# Side-chain changes in a minibinder against a Thermomonosporaceae ATP-binding protein

The target, an ATP-binding protein from Thermomonosporaceae or possibly one domain of it: MYRATSKSLQVNLRTPTVRADSANRGRPSMNDLDLVTPAPGIPEVRLTLLAVPSTVVLARELVRYALTNWGFDREVINDSTLVMSEIVTNAVTAARGRQIRLRCALYEGTPLLECWDPSPELPTPSPRSLTAENGRGLAIVSAYAKQTGTRPSATGEGKIVWAQMPT

The starting design, a 70-residue minibinder: MTEEDKEQIDKAIDDLKDVLISIVGSLSEVMLRFVKATKDYLEESLEVFKANGKSSKDLPKGFAKGFLGQ

Predicted structure:
């Protein structure tokens, strides 16, 4: 299933404060509040969302907001929102009403776009698809991304589709 | 949507606006687009929860708090 915590709506739109934490627990009174912590080290935004049609629009606007805040030019922003839109559209279809997880990060100076969905089926250009669905989306991602790929999640449930945009 | 549903979503949106303003000091056009997209998503996801027999109170409490990473 999805890795939902009590903080599934986690977003960090500023340079993150690094939180060093290898201790098992220092603050028992913070159990329900401390579970909402952004990833340290790099600027990023993350959302866990129900897979509904409007999720695709929200994902585009999240990327536009994040990249605008990080100072990218219009071309990079527009290309990144297009790529994210295709990635998330495929994930919404694959999730079949379940949850997906979005991540947009500034990695090595460029946007990294990621989406987890609970389906283990790897995204491929459909040999049967001569239509607009998954085949066209993958072509768009490949055309605009510097690199793209798919990996299993750390839990082994589902898959993560990612794209790193050019400088 | 019921009036209670609208109130719940409006509160989540107001909380999100407050969070965004606290980060950048004002609302920009890009920020307002993100807020609108969030509202549309919350409205749609609420209807899906209700169709599955879930209470509207199971819905997106703390959306803005998750946004802060707290």

The site combines a target helix bearing Leu58, Glu61, Leu62 and Tyr65 with a neighbouring strand bearing Leu47 to Leu50. Binder helix 2 lies across both, flanked by helices 1 and 3. Nothing here is measured in a lab: the structures are predicted, and each effect is judged by a computed score.

Each mutant is made from, and compared with, the parent sequence, meaning the best design so far.

1. Ala37Val and Leu68Val come together. Binder Ala37, in helix 2, rests against target Val57, Leu58 and Glu61, while Leu68, in helix 3, has no lasting contact. Computed binding goes down, and both changes are dropped. Val37 meets the same residues in a shifted pose, and Val68 stays free. Branched valine may fit this spot poorly, but neither change is tested alone.

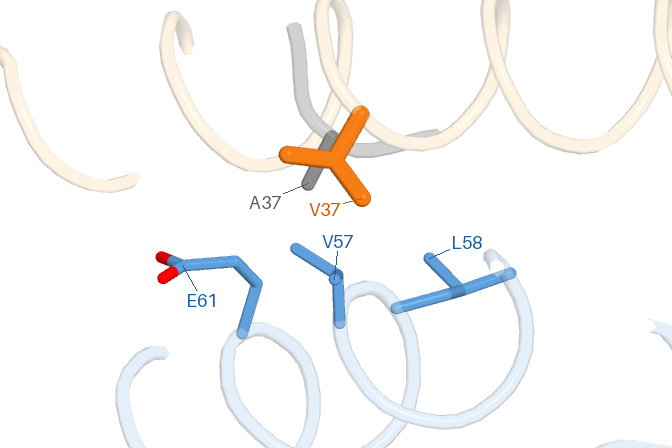
Ala37Val, with the old side chain gray, the new one orange, and target Val57, Leu58 and Glu61 blue. Here and below, any dashes link polar atoms that lie close in one sampled model; the text follows the consensus of the predictions, so the two can differ.

2. Gln70Met alters the binder's last residue, which has no regular partner on the target. The score is essentially unchanged, so the parent sequence stays. Met70 grazes target Arg3, and the pose shifts to bring binder Phe63 against target Leu49. The tail is probably too peripheral to matter much.

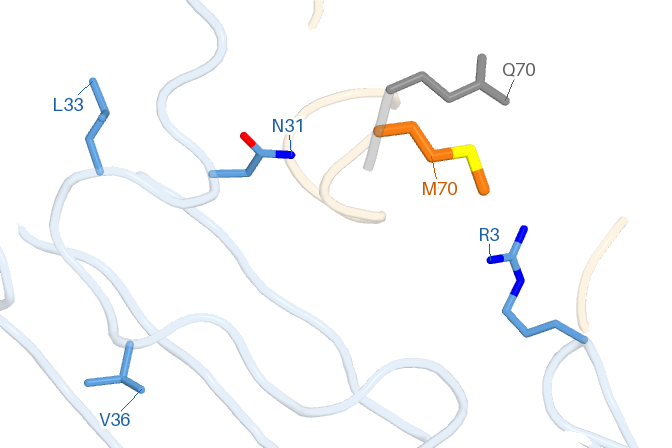
Gln70Met with target Arg3, Asn31, Leu33 and Val36.

3. Met31Ser is paired with Gly62Phe. Binder Met31, in helix 2, leans on target Tyr65, and Gly62, in helix 3, just reaches target Leu9. The modelled interface improves greatly, and both changes enter the parent sequence. Phe62 lies against target Leu50, while Ser31 only brushes target Glu61. The binder resettles, with its Val24 on target Tyr65 and Asn69 and its Ser26 hydrogen-bonded to Asn69. Added hydrophobic contact, a steadier helix without glycine, or more room near Tyr65 could each contribute.

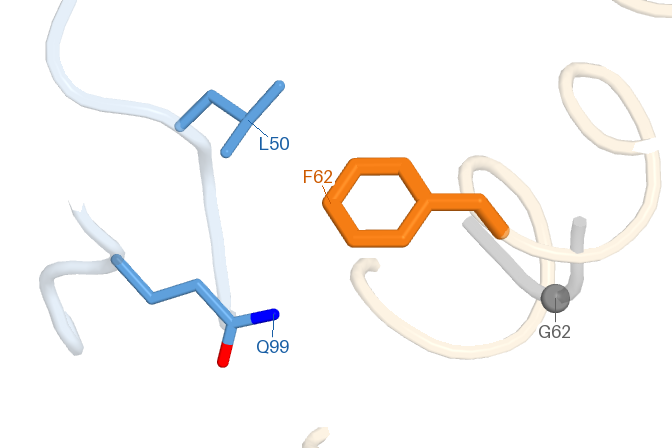
Gly62Phe with target Leu50 and Gln99, the old binder overlaid on the new pose.

4. Phe62His puts a smaller, polar ring in place of the one against target Leu50. Computed binding holds about level, and Phe62 is retained. His62 makes only glancing contact with target Gln99, which suggests that the Leu50 contact is not essential to the previous gain.

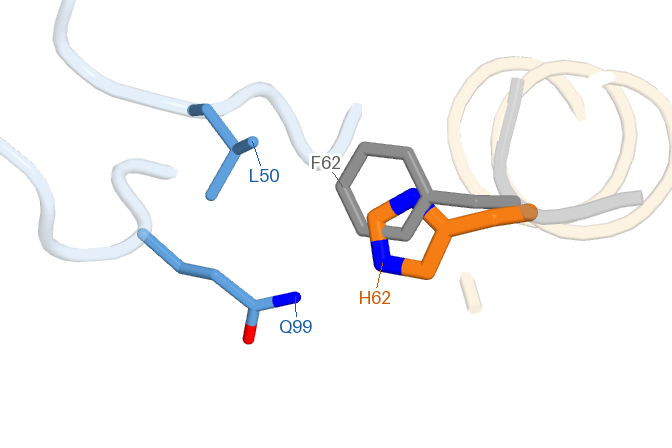
Phe62His with target Leu50 and Gln99.

5. Tyr41Glu and Phe67Trp replace two aromatics. Tyr41, in helix 2, nestles among target Leu49, Leu50, Val52, Thr55 and Leu58 and hydrogen-bonds to the Leu50 backbone. Phe67, in helix 3, covers target Leu47, Leu49, Leu58 and Leu62. The modelled interaction gets much weaker, and neither change is kept. Glu41 bonds to Thr55 but loses Leu49 and Leu50, while Trp67 finds no stable contact. A charge among hydrophobic residues is probably costly, though the tryptophan may share the blame.

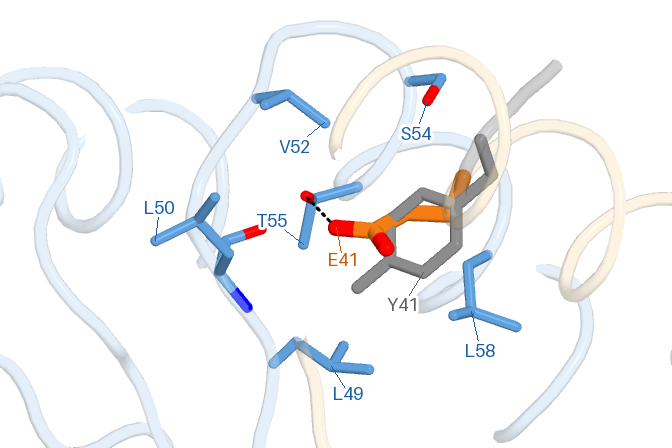
Tyr41Glu with target Leu49, Leu50, Val52, Ser54, Thr55 and Leu58, the old binder overlaid.

6. Gly69Met adds a side chain at the end of helix 3, where the binder backbone hydrogen-bonds to that of target Arg46. The mutant is inferior by the score and is set aside. Met69 has no steady partner, and the shifted binder loses the links from its Ser26 and Ser28 to target Asn69 and Tyr65. In this pose, glycine may allow a close approach that methionine prevents.

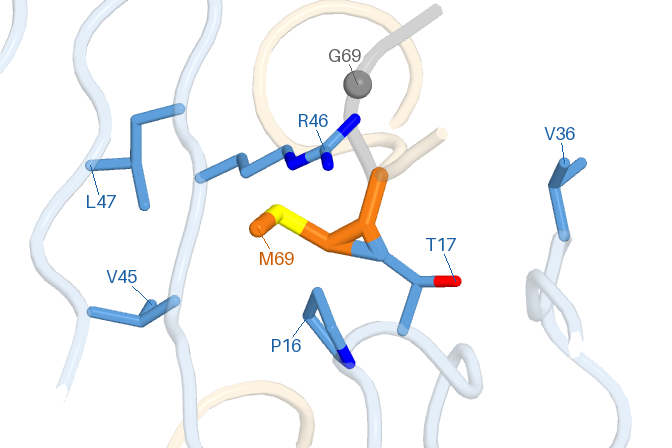
Gly69Met with target Pro16, Thr17, Val36, Val45, Arg46 and Leu47, the old binder overlaid.

7. Leu20Phe enlarges a helix 1 residue that touches target Tyr65. The modelled interface deteriorates, so leucine stays. Phe20 reaches target Val45 and Leu62 as well as Tyr65, but binder Ser26 and Ser28 let go of target Asn69 and Tyr65. The larger ring seems to win its contacts at the expense of others nearby.

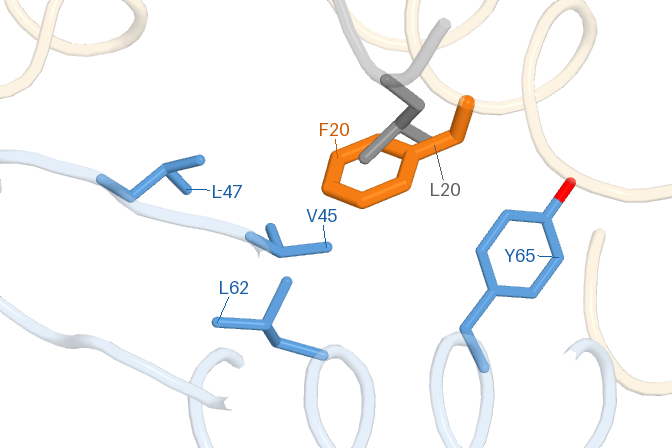
Leu20Phe with target Val45, Leu47, Leu62 and Tyr65, the old binder overlaid.

8. Phe34His changes the helix 2 ring that sits against target Leu58, Glu61, Leu62 and Tyr65. Computed binding goes down sharply, and the parent sequence stands. His34 keeps only Glu61, and the pose moves. Polar histidine probably cannot replace phenylalanine against the two leucines, although the same swap is tolerated at binder position 62.

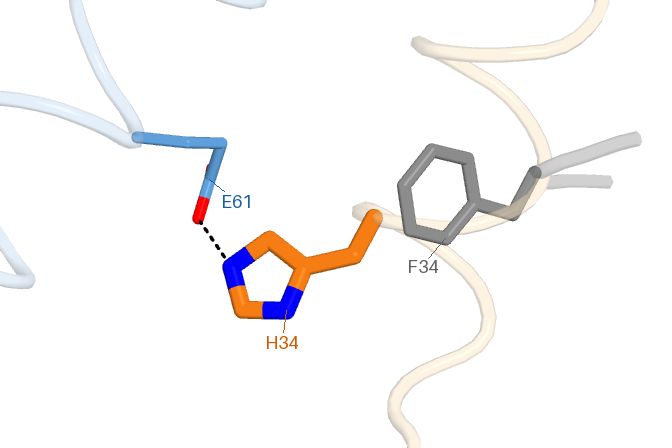
Phe34His with target Glu61, the old binder overlaid.

9. Glu44Arg reverses a charge in helix 2. Glu44 lies against target Val52 and Pro53 and hydrogen-bonds to both the backbone and side chain of target Ser54. By the score this mutant is far inferior, and it is discarded. Arg44 merely skims Val52 and Ser54 in a displaced pose. A carboxylate accepts hydrogen bonds whereas arginine's side chain donates them, which likely explains the lost anchor.

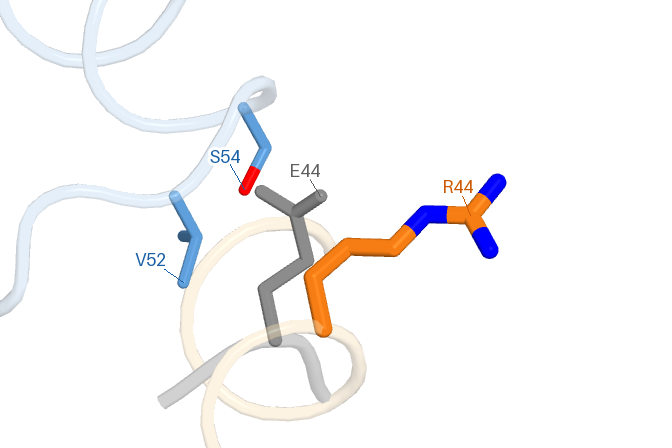
Glu44Arg with target Val52 and Ser54, the old binder overlaid.

10. Gly66Lys places a long, charged side chain in helix 3, where glycine shares a backbone hydrogen bond with target Thr48. The modelled interaction gets weaker, and glycine remains. Lys66 holds no contact, and the binder shifts, giving up its Ser26 and Ser28 links. Lysine may be hard to accommodate so near the target strand.

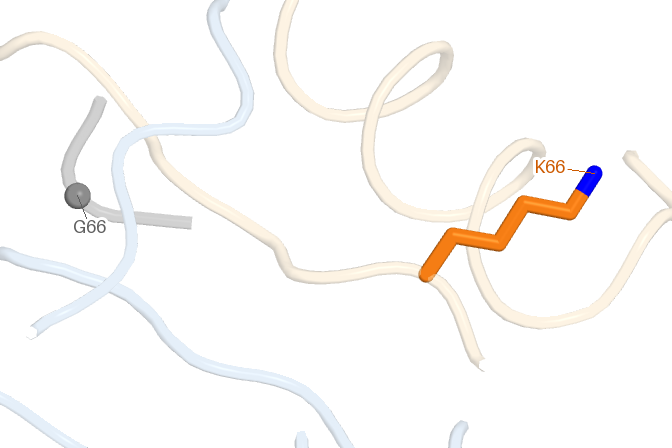
Gly66Lys with the old binder overlaid and no target residue near enough to draw.

11. Val24His alters the helix 1 residue resting on target Tyr65 and Asn69. Computed binding goes up, making this the new parent sequence. His24 both presses against Tyr65 and hydrogen-bonds to it, a plausible source of the gain. The pose also shifts, trading the binder's Ser26 and Ser28 links for contacts between its Val30 and target Arg64, Tyr65 and Thr68.

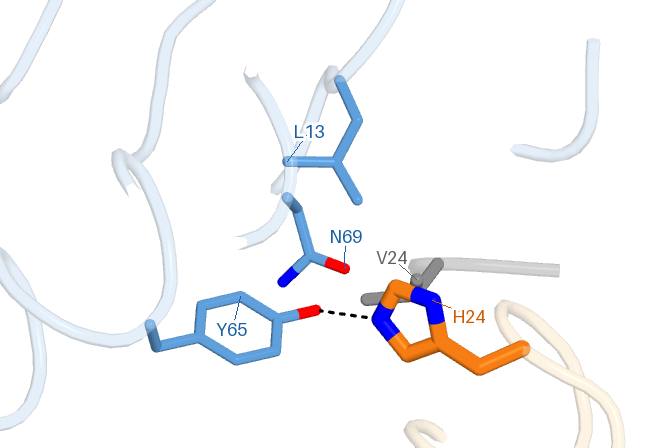
Val24His with target Leu13, Tyr65 and Asn69, the old binder overlaid.

12. Ala64Lys adds a charge at a helix 3 position with no consistent target contact. The modelled interface is about as good as before, and alanine is kept. Lys64 likewise stays free, presumably in solvent. New contacts from binder Phe62 to target Ser6 and from binder Phe63 to target Leu9 bring no clear benefit.

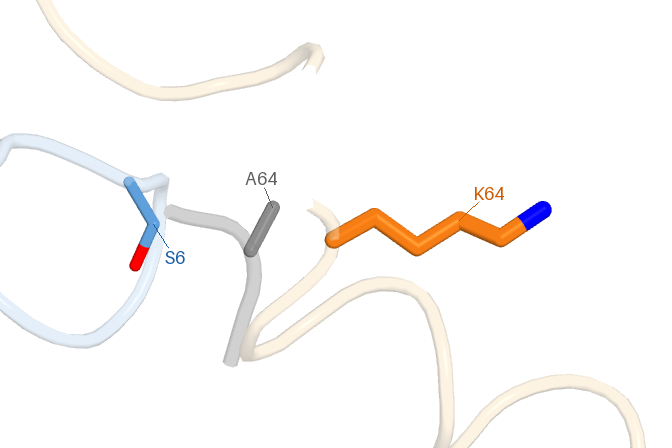
Ala64Lys with target Ser6.

13. Gly69Glu revisits a glycine that now only grazes target Met1. The score hardly moves, leaving the parent sequence in place. Glu69 settles against target Arg3, while binder Ile23 leaves target Val11. Unlike in mutant 6, there is no backbone bond to target Arg46 to lose, which may be why a side chain is tolerated.

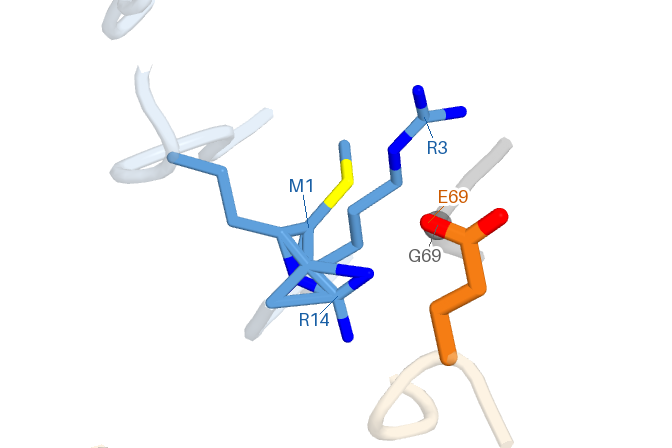
Gly69Glu with target Met1, Arg3 and Arg14.

14. Val19Phe enlarges a helix 1 residue in faint contact with target Ala4. Computed binding stays much the same, and the change is not adopted. Phe19 lies on target Leu9 and Val11 in an altered pose. The contacts do not explain why this added hydrophobic packing earns nothing.

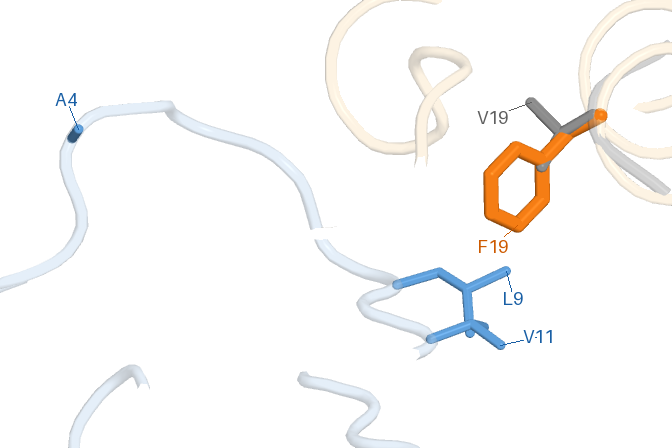
Val19Phe with target Ala4, Leu9 and Val11.

15. Gly66Tyr and Phe67Pro change neighbours in helix 3. In the current pose Gly66 brushes target Thr5 and Ser6, and Phe67 touches target Val11. The modelled interaction is neither clearly stronger nor weaker, so neither is carried forward. Tyr66 just reaches target Ser6, and Pro67 target Gln10. Proline usually disrupts helices, but this segment, already away from the strand, may have little to lose.

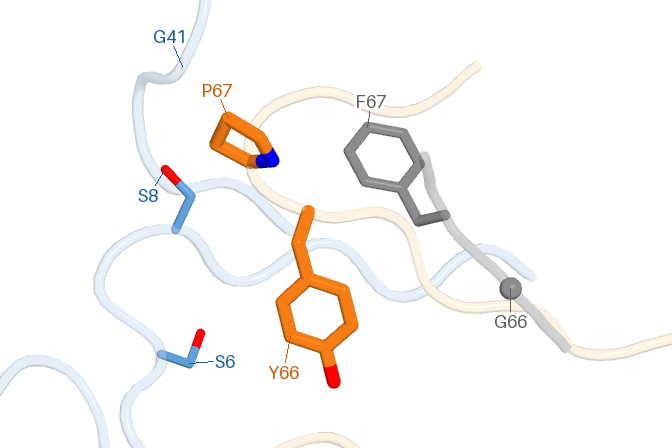
Gly66Tyr and Phe67Pro with target Ser6, Ser8 and Gly41, the old binder overlaid.

16. Gly66Ser gives a small polar side chain to the same glycine near target Thr5 and Ser6. The mutant is superior by the score and becomes the parent sequence. Ser66 sits against target Thr48 and hydrogen-bonds to its backbone. As the pose adjusts, binder Phe67 meets target Leu47, binder Ser45 meets Leu50, and binder His24 meets Asn69. Serine seems small enough to fasten helix 3 to the strand, which neither lysine nor tyrosine does in its own mutant.

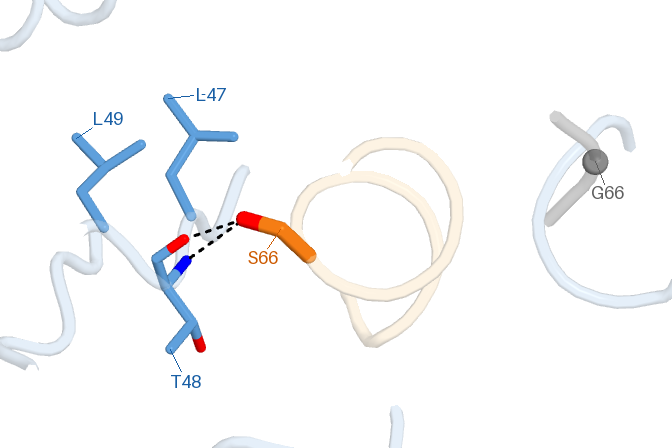
Gly66Ser with target Leu47, Thr48 and Leu49, the old binder overlaid.

The best design overall is mutant 16, which carries Val24His, Met31Ser, Gly62Phe and Gly66Ser. It is far superior to the start by the score, and its interface is predicted with confidence.

Its sequence: MTEEDKEQIDKAIDDLKDVLISIHGSLSEVSLRFVKATKDYLEESLEVFKANGKSSKDLPKFFAKSFLGQ

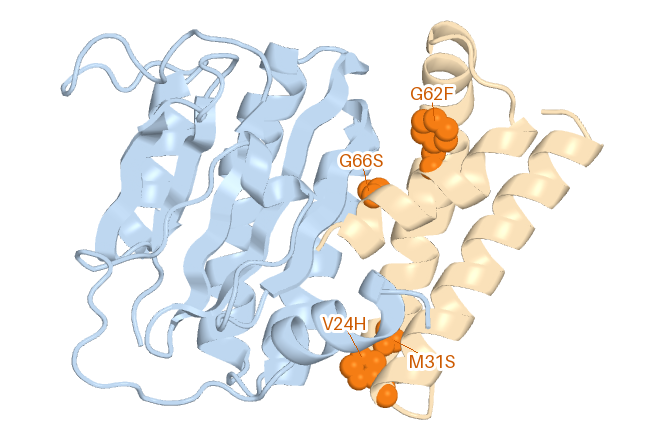
The final complex, with the target pale blue, the binder pale orange, and side chains that differ from the start as orange spheres.

The predictions favor a binder anchored by helix 2. Position 34 wants a hydrophobic ring against target Leu58 and Leu62, and position 44 a hydrogen-bond acceptor such as glutamate for target Ser54. Tyrosine suits position 41, covering target Leu49, Val52 and Leu58 while bonding to the Leu50 backbone, though it is tested only in a pair. Binder Val30, Val48 and Phe49 add hydrophobic contact, and binder Arg33 forms a salt bridge with target Glu61.

On the binder's flanks, the predictions favor leucine at 20 and histidine at 24 against target Tyr65, and a small hydrogen-bonding serine at 66 against target Thr48. Binder Ser31 and Phe62 are favored as a pair, although neither is a steady contact in the final pose and histidine serves about as well at 62.

The predictions argue against a polar ring at binder position 34, arginine at 44, extra bulk at 20 and lysine at 66. Less certainly, they disfavor a charge at 41, branching at 37, and replacing Gly69 while its backbone bonds to the target. Extra contacts with the target's N-terminal stretch bring little computed benefit.